# Reading a nanobody interface on a CD209 antigen-like protein

A phenylalanine sits on one strand of our target, a lone aromatic ring in a site rich in charged and polar side chains. The target is a CD209 antigen-like protein from Boreoeutheria, and the binder is a nanobody of 115 residues.

Target sequence: MNITLTALCYPCPRGWEHFEESCYFFSRSQKTWEASVAACQNLKAQLVIINSEAEERFLQAWEVRNKKRTWIGLSDQHHEGSWHWVDGTPLQLSFWNEGEPNNISEEDCAEYFVDGWNDSLCHLEKACICEKASSPCQPL

Starting nanobody: EVQLVESGGGLVQAGESLRLSCAASGSLSDSDEVGWYRQPPGKQREGVAAIYPGDIITYAESVKGRFAISKANAKNTVYLQMNSLRPEDTAVYYCKVEQGYSIYWGQGTQVTVSS

Structure prediction before any mutation:
């Protein structure tokens, strides 16, 4: 039986950042919130879901270095004040900036800005972060 | 770096008007996001009004038709005209400017509306 040794795989595609069990693509192309959702889906990913403090700190470090207003996968477009992620799960752990979300109408989508999240107008164009599960490396 | 100083607060009777000003130490531009927030006694800070790039103006539902936000870039100043004031408008009012990748807050001005 011939055993072929292959180099260890990288858990994320080229150009994606690895953190814990996920791969992140930091798109600099500016798009509306819905266009960002679609762009991530075309990459077989989703607009980023932030559900731990460790994930928040990882993303915060990147945002500070790149200084781009960035869409995240959170909106309240179906029910005002009822925030849901793009996978349909309700918001439970949040990292809103002080004074956010505000009571200003028509701000139904969430962005990452500076230290945390703002609600914002969904038709504004911003960068985005796509997320997908990392691939486990196969034993050789 | 931008410093923001609010002025124009005070004690007024219900039904009266006040105009708040927010003087910025640096240049304001049409690409800046500017807004007014308030913190009522014993409550969290809440949004009141904002001007987005492209001169898109939004208001909290509780102030629509009574408050008007404006800015004068040539004067580096953001304004809040507050008409038909109510006791529930009592709060410390804060100016916020989002410029580039920075958030700037003023120190606040007290507005007290007595019945």
């Amino acid at each position: 039986m011939n055993i072929t040794l292959t180099a260890l795989c990288y858990p994320c595609p080229r150009g994606w950042e690895h953190f814990e069990e996920s791969c992140y693509f930091f798109s600099r192309s500016q798009k509306t919130w819905e266009a960002s959702v679609a762009a991530c889906q075309n990459l077989k990913a989703q607009l980023v879901i932030i559900n731990s403090e460790a994930e928040e700190r990882f993303l915060q470090a990147w945002e500070v270095r790149n200084k781009k207003r960035t869409w995240i996968g959170l909106s309240d477009q179906h029910h005002e004040g009822s925030w849901h992620w793009v996978d349909g799960t309700p918001l439970q752990l949040s990292f809103w900036n002080e004074g956010e979300p505000n009571n200003i109408s028509e701000e139904d989508c969430a962005e990452y800005f500076v230290d945390g999240w703002n609600d914002s107008l969904c038709h504004l164009e911003k960068a985005c972060i796509c997320e997908k599960a990392s691939s486990p490396c196969q034993p050789l | 770096e931008v410093q923001l100083v609010e002025s124009g607060g005070g004690l007024v009777q219900a039904g009266e008007s006040l105009r708040l000003s927010c003087a910025a130490s640096g240049s304001l531009s049409d690409s800046d996001e500017v807004g007014w927030y308030r913190q009522p006694p014993g409550k969290q800070r809440e949004g009141v009004a904002a001007i987005y790039p492209g001169d898109i103006i939004t208001y909290a539902e509780s102030v629509k038709g009574r408050f008007a936000i404006s800015k004068a870039n040539a004067k580096n100043t953001v304004y809040l005209q507050m008409n038909s004031l109510r006791p529930e408008d009592t709060a410390v009012y804060y100016c916020k400017v989002e410029q580039g990748y920075s958030i700037y807050w003023g120190q606040g001005t007290q507005v007290t509306v007595s019945s």

Every structure and binding effect here, however plausible, is computed rather than measured. Numbering runs sequentially along each chain, without an antibody scheme. Each candidate changes the binder and is compared with the parent, the best design so far.

## Ser102Phe

Q: The starting nanobody has no reliably modelled position on the target, so the contacts of its CDR3 Ser102 are unknown. True or false: Ser102Phe weakens predicted binding.

A: True. The placement stays uncertain, leaving no contacts to explain the loss. Serine stays.

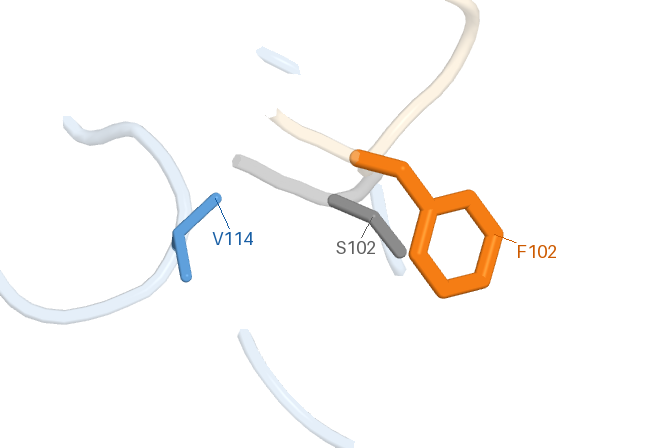
Ser102Phe near target Val114, with the old side chain gray, the new one orange and the target blue. The close-ups each come from a single predicted structure, whose polar contacts are dashed; the text follows the consensus of the predictions, so the two can differ.

## Tyr59Arg/Tyr101Val

Q: Neither binder Tyr59, in CDR2, nor Tyr101, in CDR3, has known partners. Relative to the parent, should Tyr59Arg/Tyr101Val raise or lower predicted binding?

A: Lower it, most likely. With two changes and no dependable structure, we cannot assign the blame. Both are dropped.

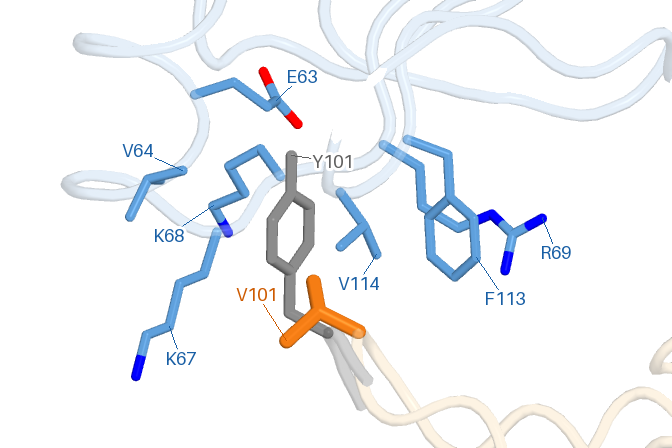
Tyr101Val with target Lys67, Lys68, Phe113 and Val114.

## Gly100Arg/Tyr101Val

Q: Would Gly100Arg/Tyr101Val, at adjacent CDR3 positions whose contacts are unresolved, strengthen the modelled grip?

A: No, it is predicted to weaken it, and the binder still finds no clear position. We keep the starting design.

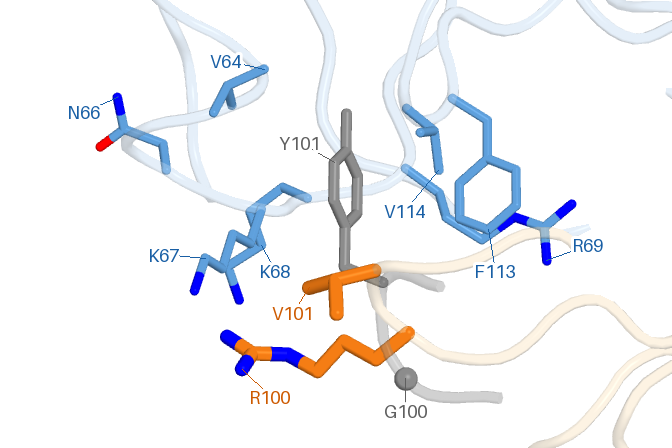
Gly100Arg/Tyr101Val with target Lys67, Arg69, Phe113 and Val114.

## Glu33Asp

Q: Binder Glu33, in CDR1, also lacks trustworthy contacts. True or false: Glu33Asp, which shortens the acid, makes a weaker predicted binder.

A: False; computed binding barely shifts, and the placement remains unsettled. The parent stands.

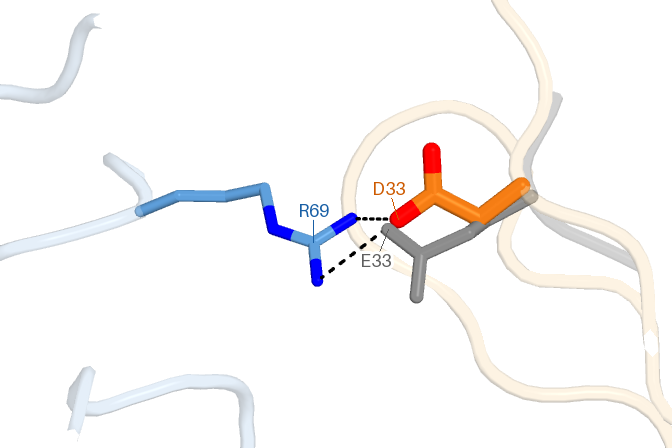
Glu33Asp beside target Arg69.

## Tyr101Phe

Q: Tyr101Phe removes the hydroxyl from a CDR3 ring we cannot yet place. Would you expect it to raise or lower binding?

A: Raise it, the prediction says, and this becomes the parent. The binder now has a credible position, with its Phe101 against target Lys67, Lys68, Phe113 and Val114. A ring plausibly suits these nonpolar groups and lysine stems, though the contacts do not explain its advantage over tyrosine.

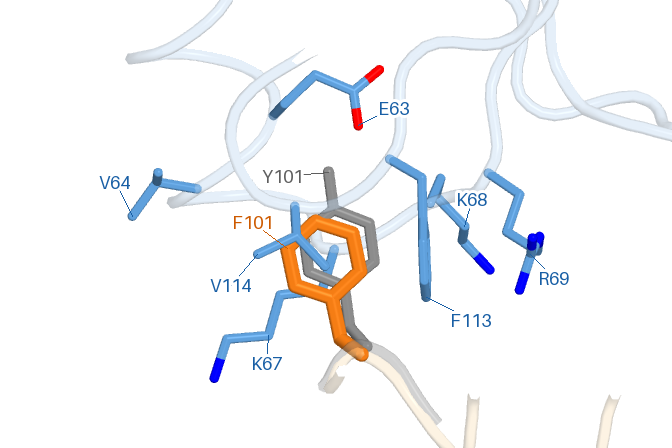
Tyr101Phe among target Lys67, Lys68, Phe113 and Val114.

## Glu33Gln

Q: Binder Glu33 now forms a salt bridge with target Arg69, but also lies near the negative target Glu111. Would Glu33Gln strengthen the modelled grip?

A: Yes, predicted binding strengthens, and we carry the change forward. Gln33 only brushes Arg69, so relief from repulsion apparently outweighs the lost bridge. Judge a charge by all its neighbours.

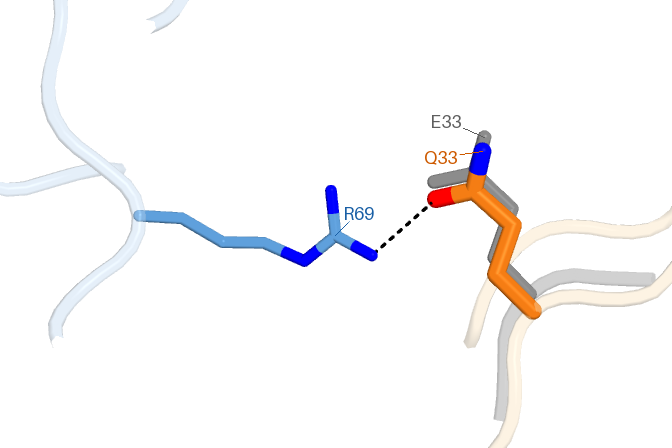
Glu33Gln beside target Arg69.

## Lys96Arg/Ser102Ala

Q: In CDR3, Lys96 forms a salt bridge with target Glu100, while Ser102 grazes target Phe113 and Val114. True or false: Lys96Arg/Ser102Ala weakens predicted binding.

A: False, the model makes it a stronger binder, and both changes stay. Arg96 keeps the bridge and adds hydrogen bonds to target Asn118 and the backbone of target Glu98. Ala102 keeps serine's light contacts, and the binder's own Glu98 settles against target Arg69. Arginine's ability to bond in several directions may explain the gain, but this pair does not isolate it.

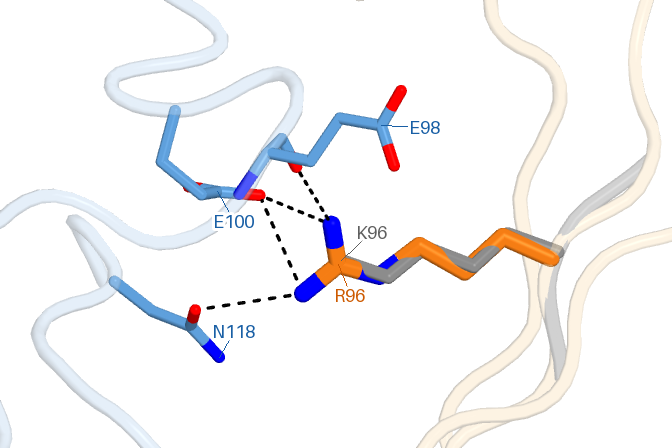
Lys96Arg with target Glu98, Glu100 and Asn118.

## Tyr52Ala

Q: Binder Tyr52, in CDR2, rests against target Leu121. Should Tyr52Ala raise or lower predicted binding?

A: Lower it, by a wide margin, and the binder loses its well-defined position. A methyl group probably cannot cover the leucine as the ring does. Tyrosine stays.

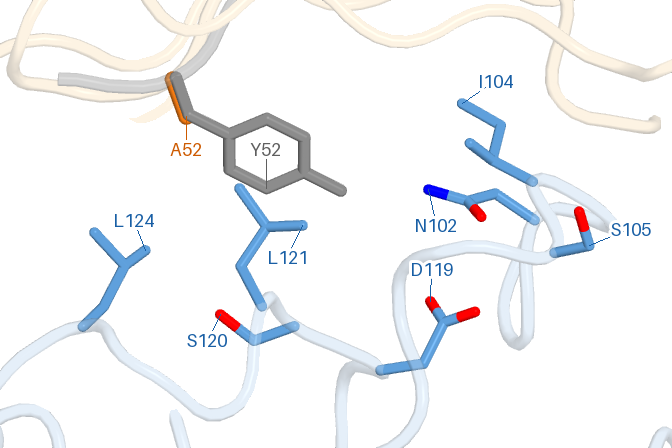
Tyr52Ala with target Ile104, Leu121 and Leu124.

## Ala102Val

Q: Binder Ala102 only skims target Phe113 and Val114. Would the bulkier Ala102Val tighten the modelled grip?

A: No, it is predicted to loosen it, so alanine remains. Valine makes the same faint contacts, while binder Glu98 loses its packing against target Arg69. The branched side chain may disturb the loop without burying anything useful.

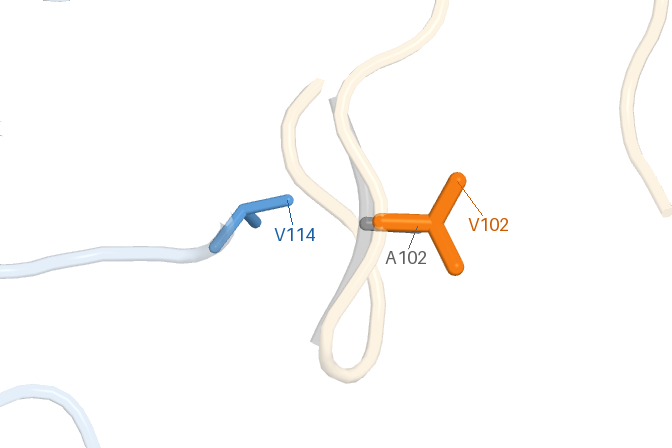
Ala102Val near target Val114.

## Tyr59Leu/Arg96Pro

Q: Binder Tyr59 brushes target Ile104, and binder Arg96 bonds with target Glu98, Glu100 and Asn118. True or false: Tyr59Leu/Arg96Pro weakens predicted binding.

A: True, severely, and no reliable placement survives. Proline is the likelier culprit, since it cannot make arginine's bonds and constrains the backbone, but leucine may contribute. Neither is kept.

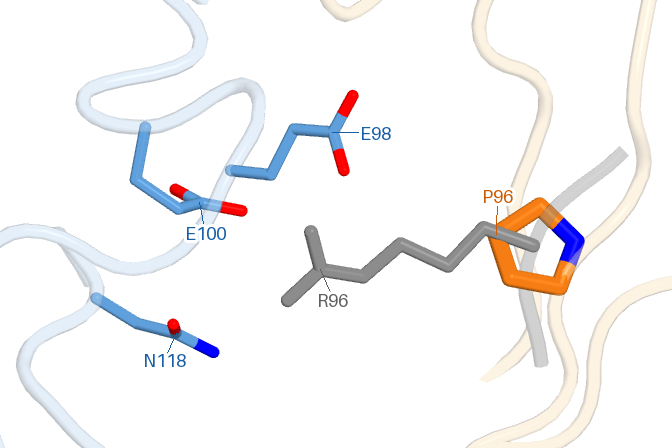
Arg96Pro with target Glu98, Glu100 and Asn118.

## Gln33Pro/Arg96Lys

Q: Binder Gln33 lightly meets target Arg69, and binder Arg96 holds its three polar partners. Would Gln33Pro/Arg96Lys be expected to raise or lower binding?

A: Lower it, according to the model, so the parent stands. Pro33 still grazes Arg69, while Lys96 retains only the bridge to target Glu100. The missing hydrogen bonds could account for the loss, as could a proline in CDR1.

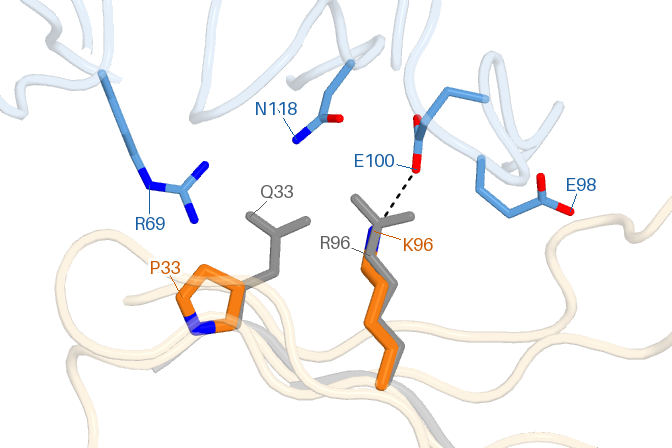
Gln33Pro/Arg96Lys with target Arg69, Glu98, Glu100 and Asn118.

## Tyr52Arg

Q: Recall that binder Tyr52 lies against target Leu121. Would Tyr52Arg strengthen the modelled grip?

A: No, predicted binding falls sharply, and we keep tyrosine. Arginine makes only glancing contact with target Asn102, Asp119, Ser120, Leu121 and Leu124. Binder Arg96 also loses its bond to the target backbone, and binder Glu98 its packing against target Arg69. Length seems a poor substitute for a flat ring here.

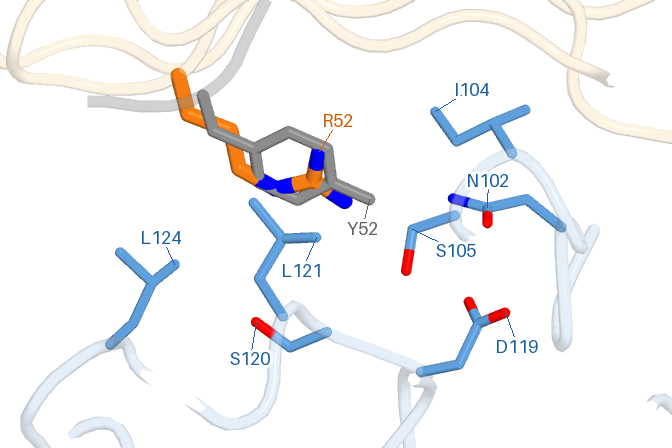
Tyr52Arg with target Asn102, Asp119, Ser120, Leu121 and Leu124.

## Thr58Ala

Q: Binder Thr58, in CDR2, hydrogen-bonds to the backbone of target Ile104. True or false: Thr58Ala makes a weaker predicted binder.

A: False, computed binding improves, giving a new parent. Alanine lightly touches target Ile104 and Leu121, and binder Ile103 gains packing against target Asn97. Perhaps the smaller side chain lets the surfaces settle together, though the contacts leave the cause uncertain.

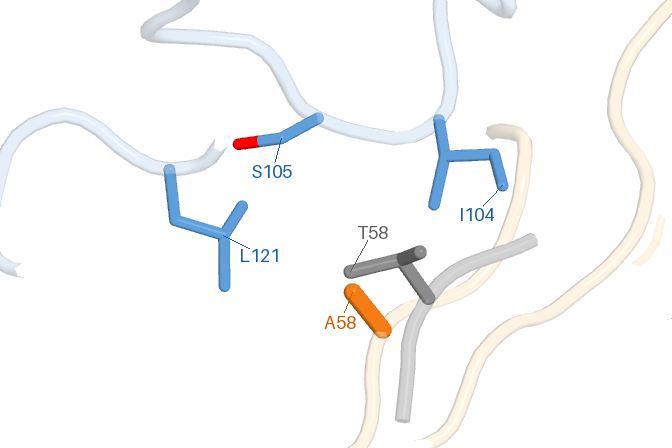
Thr58Ala with target Ile104, Ser105 and Leu121.

## Tyr59Ile

Q: Binder Tyr59 just reaches target Ile104. Relative to the parent, should Tyr59Ile raise or lower predicted binding?

A: Neither; it likely leaves it unchanged. Isoleucine makes the same marginal contact, suggesting that the ring contributes little here. The change is not kept.

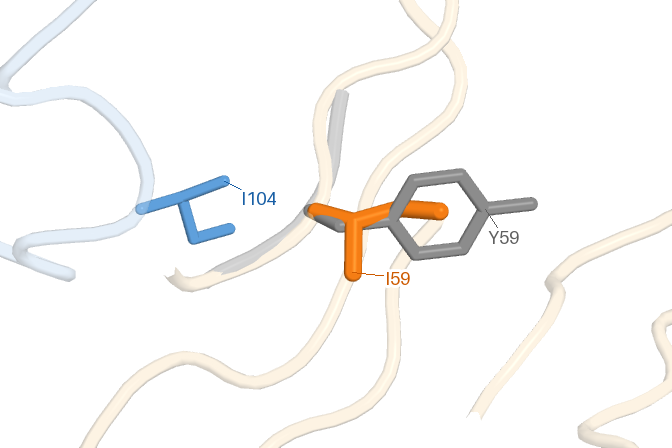
Tyr59Ile beside target Ile104.

## Glu98Asp

Q: Binder Glu98, in CDR3, lies against target Arg69 and Phe113, forming a salt bridge with the former and a hydrogen bond with target Asn118. It also sits near target Glu100 and Glu111. Would Glu98Asp strengthen the modelled grip?

A: No, predicted binding stays roughly level, and glutamate remains. Aspartate keeps the packing and bridge and escapes both acids, but gives up Asn118. Binder Arg45 and Phe101 gain packing with target Gly99 and Val64 respectively, while binder Arg96 loses its backbone partner and Ile103 its contact with target Asn97. Gains and losses seem to cancel.

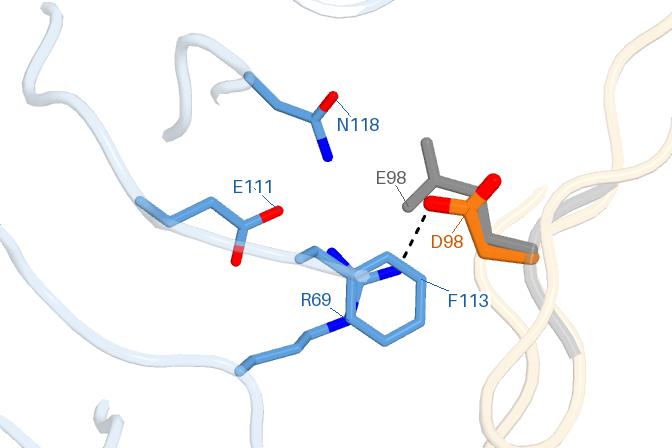
Glu98Asp with target Arg69, Glu111, Phe113 and Asn118.

## Ser31Asp

Q: Binder Ser31, in CDR1, makes no lasting contact with the target. True or false: Ser31Asp weakens predicted binding.

A: False; the prediction hardly moves, probably because aspartate finds no partner either. Binder Gln33 gains packing and a hydrogen bond with target Arg69, without evident benefit. Serine stays.

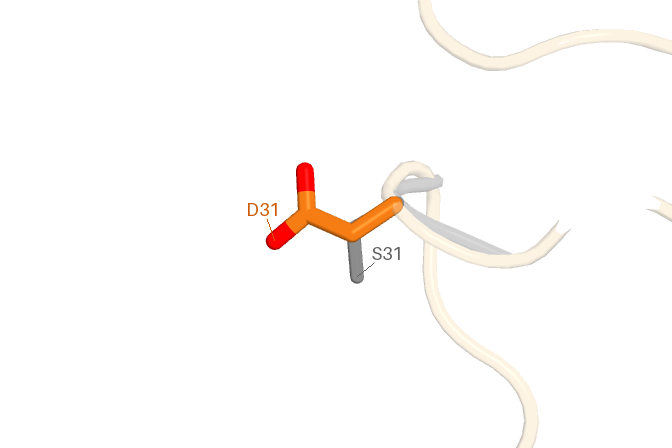
Ser31Asp, with no target residue close enough to draw.

## Ile103Leu

Q: Binder Ile103, in CDR3, nestles against target Asn97, Phe113 and Val114. Would Ile103Leu, a swap between isomers, be expected to raise or lower binding?

A: Lower it, and the predicted drop is large. Leucine packs against Phe113 alone, and binder Arg96 loses its bond to target Asn118. Binder Glu98 is no longer close to target Glu100, but that does not compensate. The position of the branch apparently matters, so isoleucine stays.

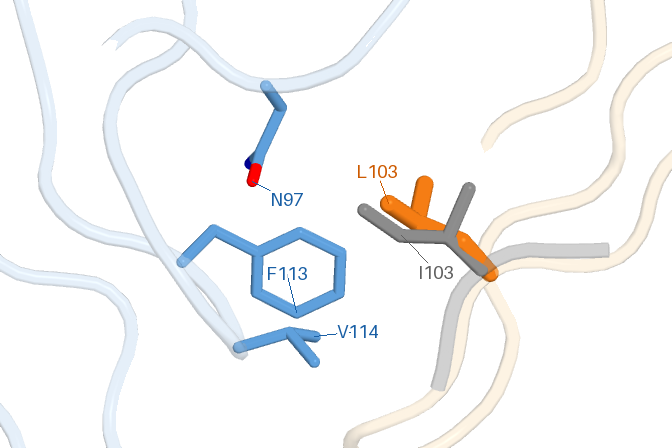
Ile103Leu with target Asn97, Phe113 and Val114.

## Ser31Asp/Phe101Tyr

Q: Binder Ser31 has no steady partner, while binder Phe101 now presses against target Glu63, Lys67, Phe113 and Val114. Would Ser31Asp/Phe101Tyr strengthen the modelled grip?

A: No, predicted binding stays about where it is, and the parent stands. Asp31 remains unengaged. Tyr101 keeps the packing and adds hydrogen bonds to the backbones of target Glu63 and Val114, which may merely repay the cost of taking its hydroxyl out of water. Phenylalanine's earlier advantage seems to depend on the surrounding sequence.

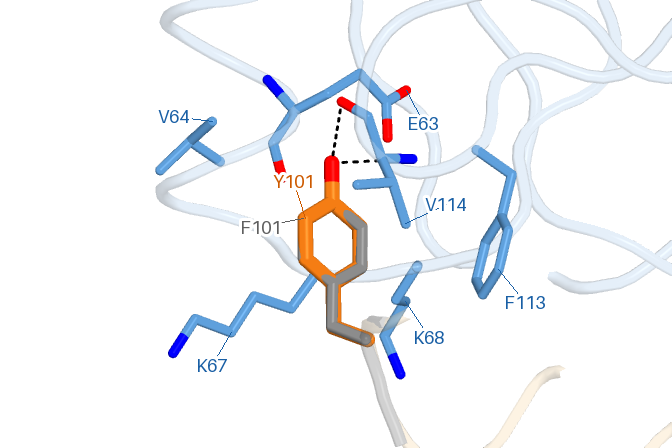
Phe101Tyr among target Glu63, Lys67, Phe113 and Val114.

## What this target wants

The best design is Glu33Gln/Thr58Ala/Lys96Arg/Tyr101Phe/Ser102Ala. It is predicted to bind far better than the start, with a confidently modelled interface.

Final nanobody: EVQLVESGGGLVQAGESLRLSCAASGSLSDSDQVGWYRQPPGKQREGVAAIYPGDIIAYAESVKGRFAISKANAKNTVYLQMNSLRPEDTAVYYCRVEQGFAIYWGQGTQVTVSS

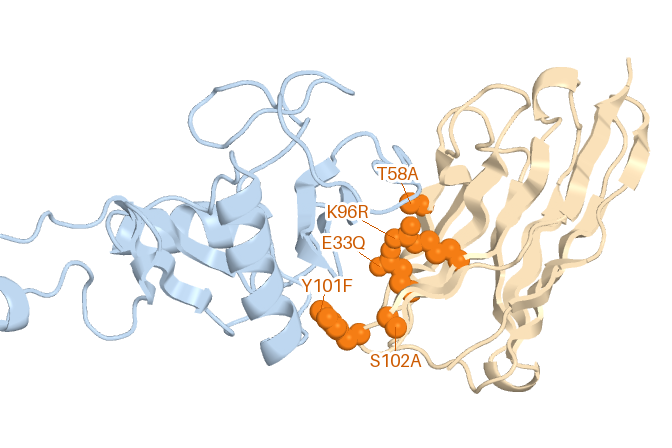
The final complex, with the target pale blue, the binder pale orange and side chains that differ from the start as orange spheres.

The predictions favor closely fitted packing on two patches. Target Phe113 and Val114 take an aromatic ring at binder position 101 and isoleucine at 103, while target Leu121 and Leu124 take binder Tyr52.

For the polar contacts, they favor arginine at binder position 96, facing target Glu100 and Asn118, although it is never tested alone. Either acid at binder position 98 can pair with target Arg69. Elsewhere in the binder they prefer neutral glutamine at 33, alanine at 58 and a small residue at 102, with some freedom at 31 and 59. The binder's framework residues Tyr37, Arg45, Gly47 and Trp105 meet the target loop spanning Glu98 to Asn102, but their importance is untested.

The predictions argue against replacing the binder's ring at 52, adding bulk at 102, substituting even leucine at 103, or leaving glutamate at 33 near target Glu111. Proline at 33 or 96 and valine at 101 are also suspect, though each appears only alongside another change.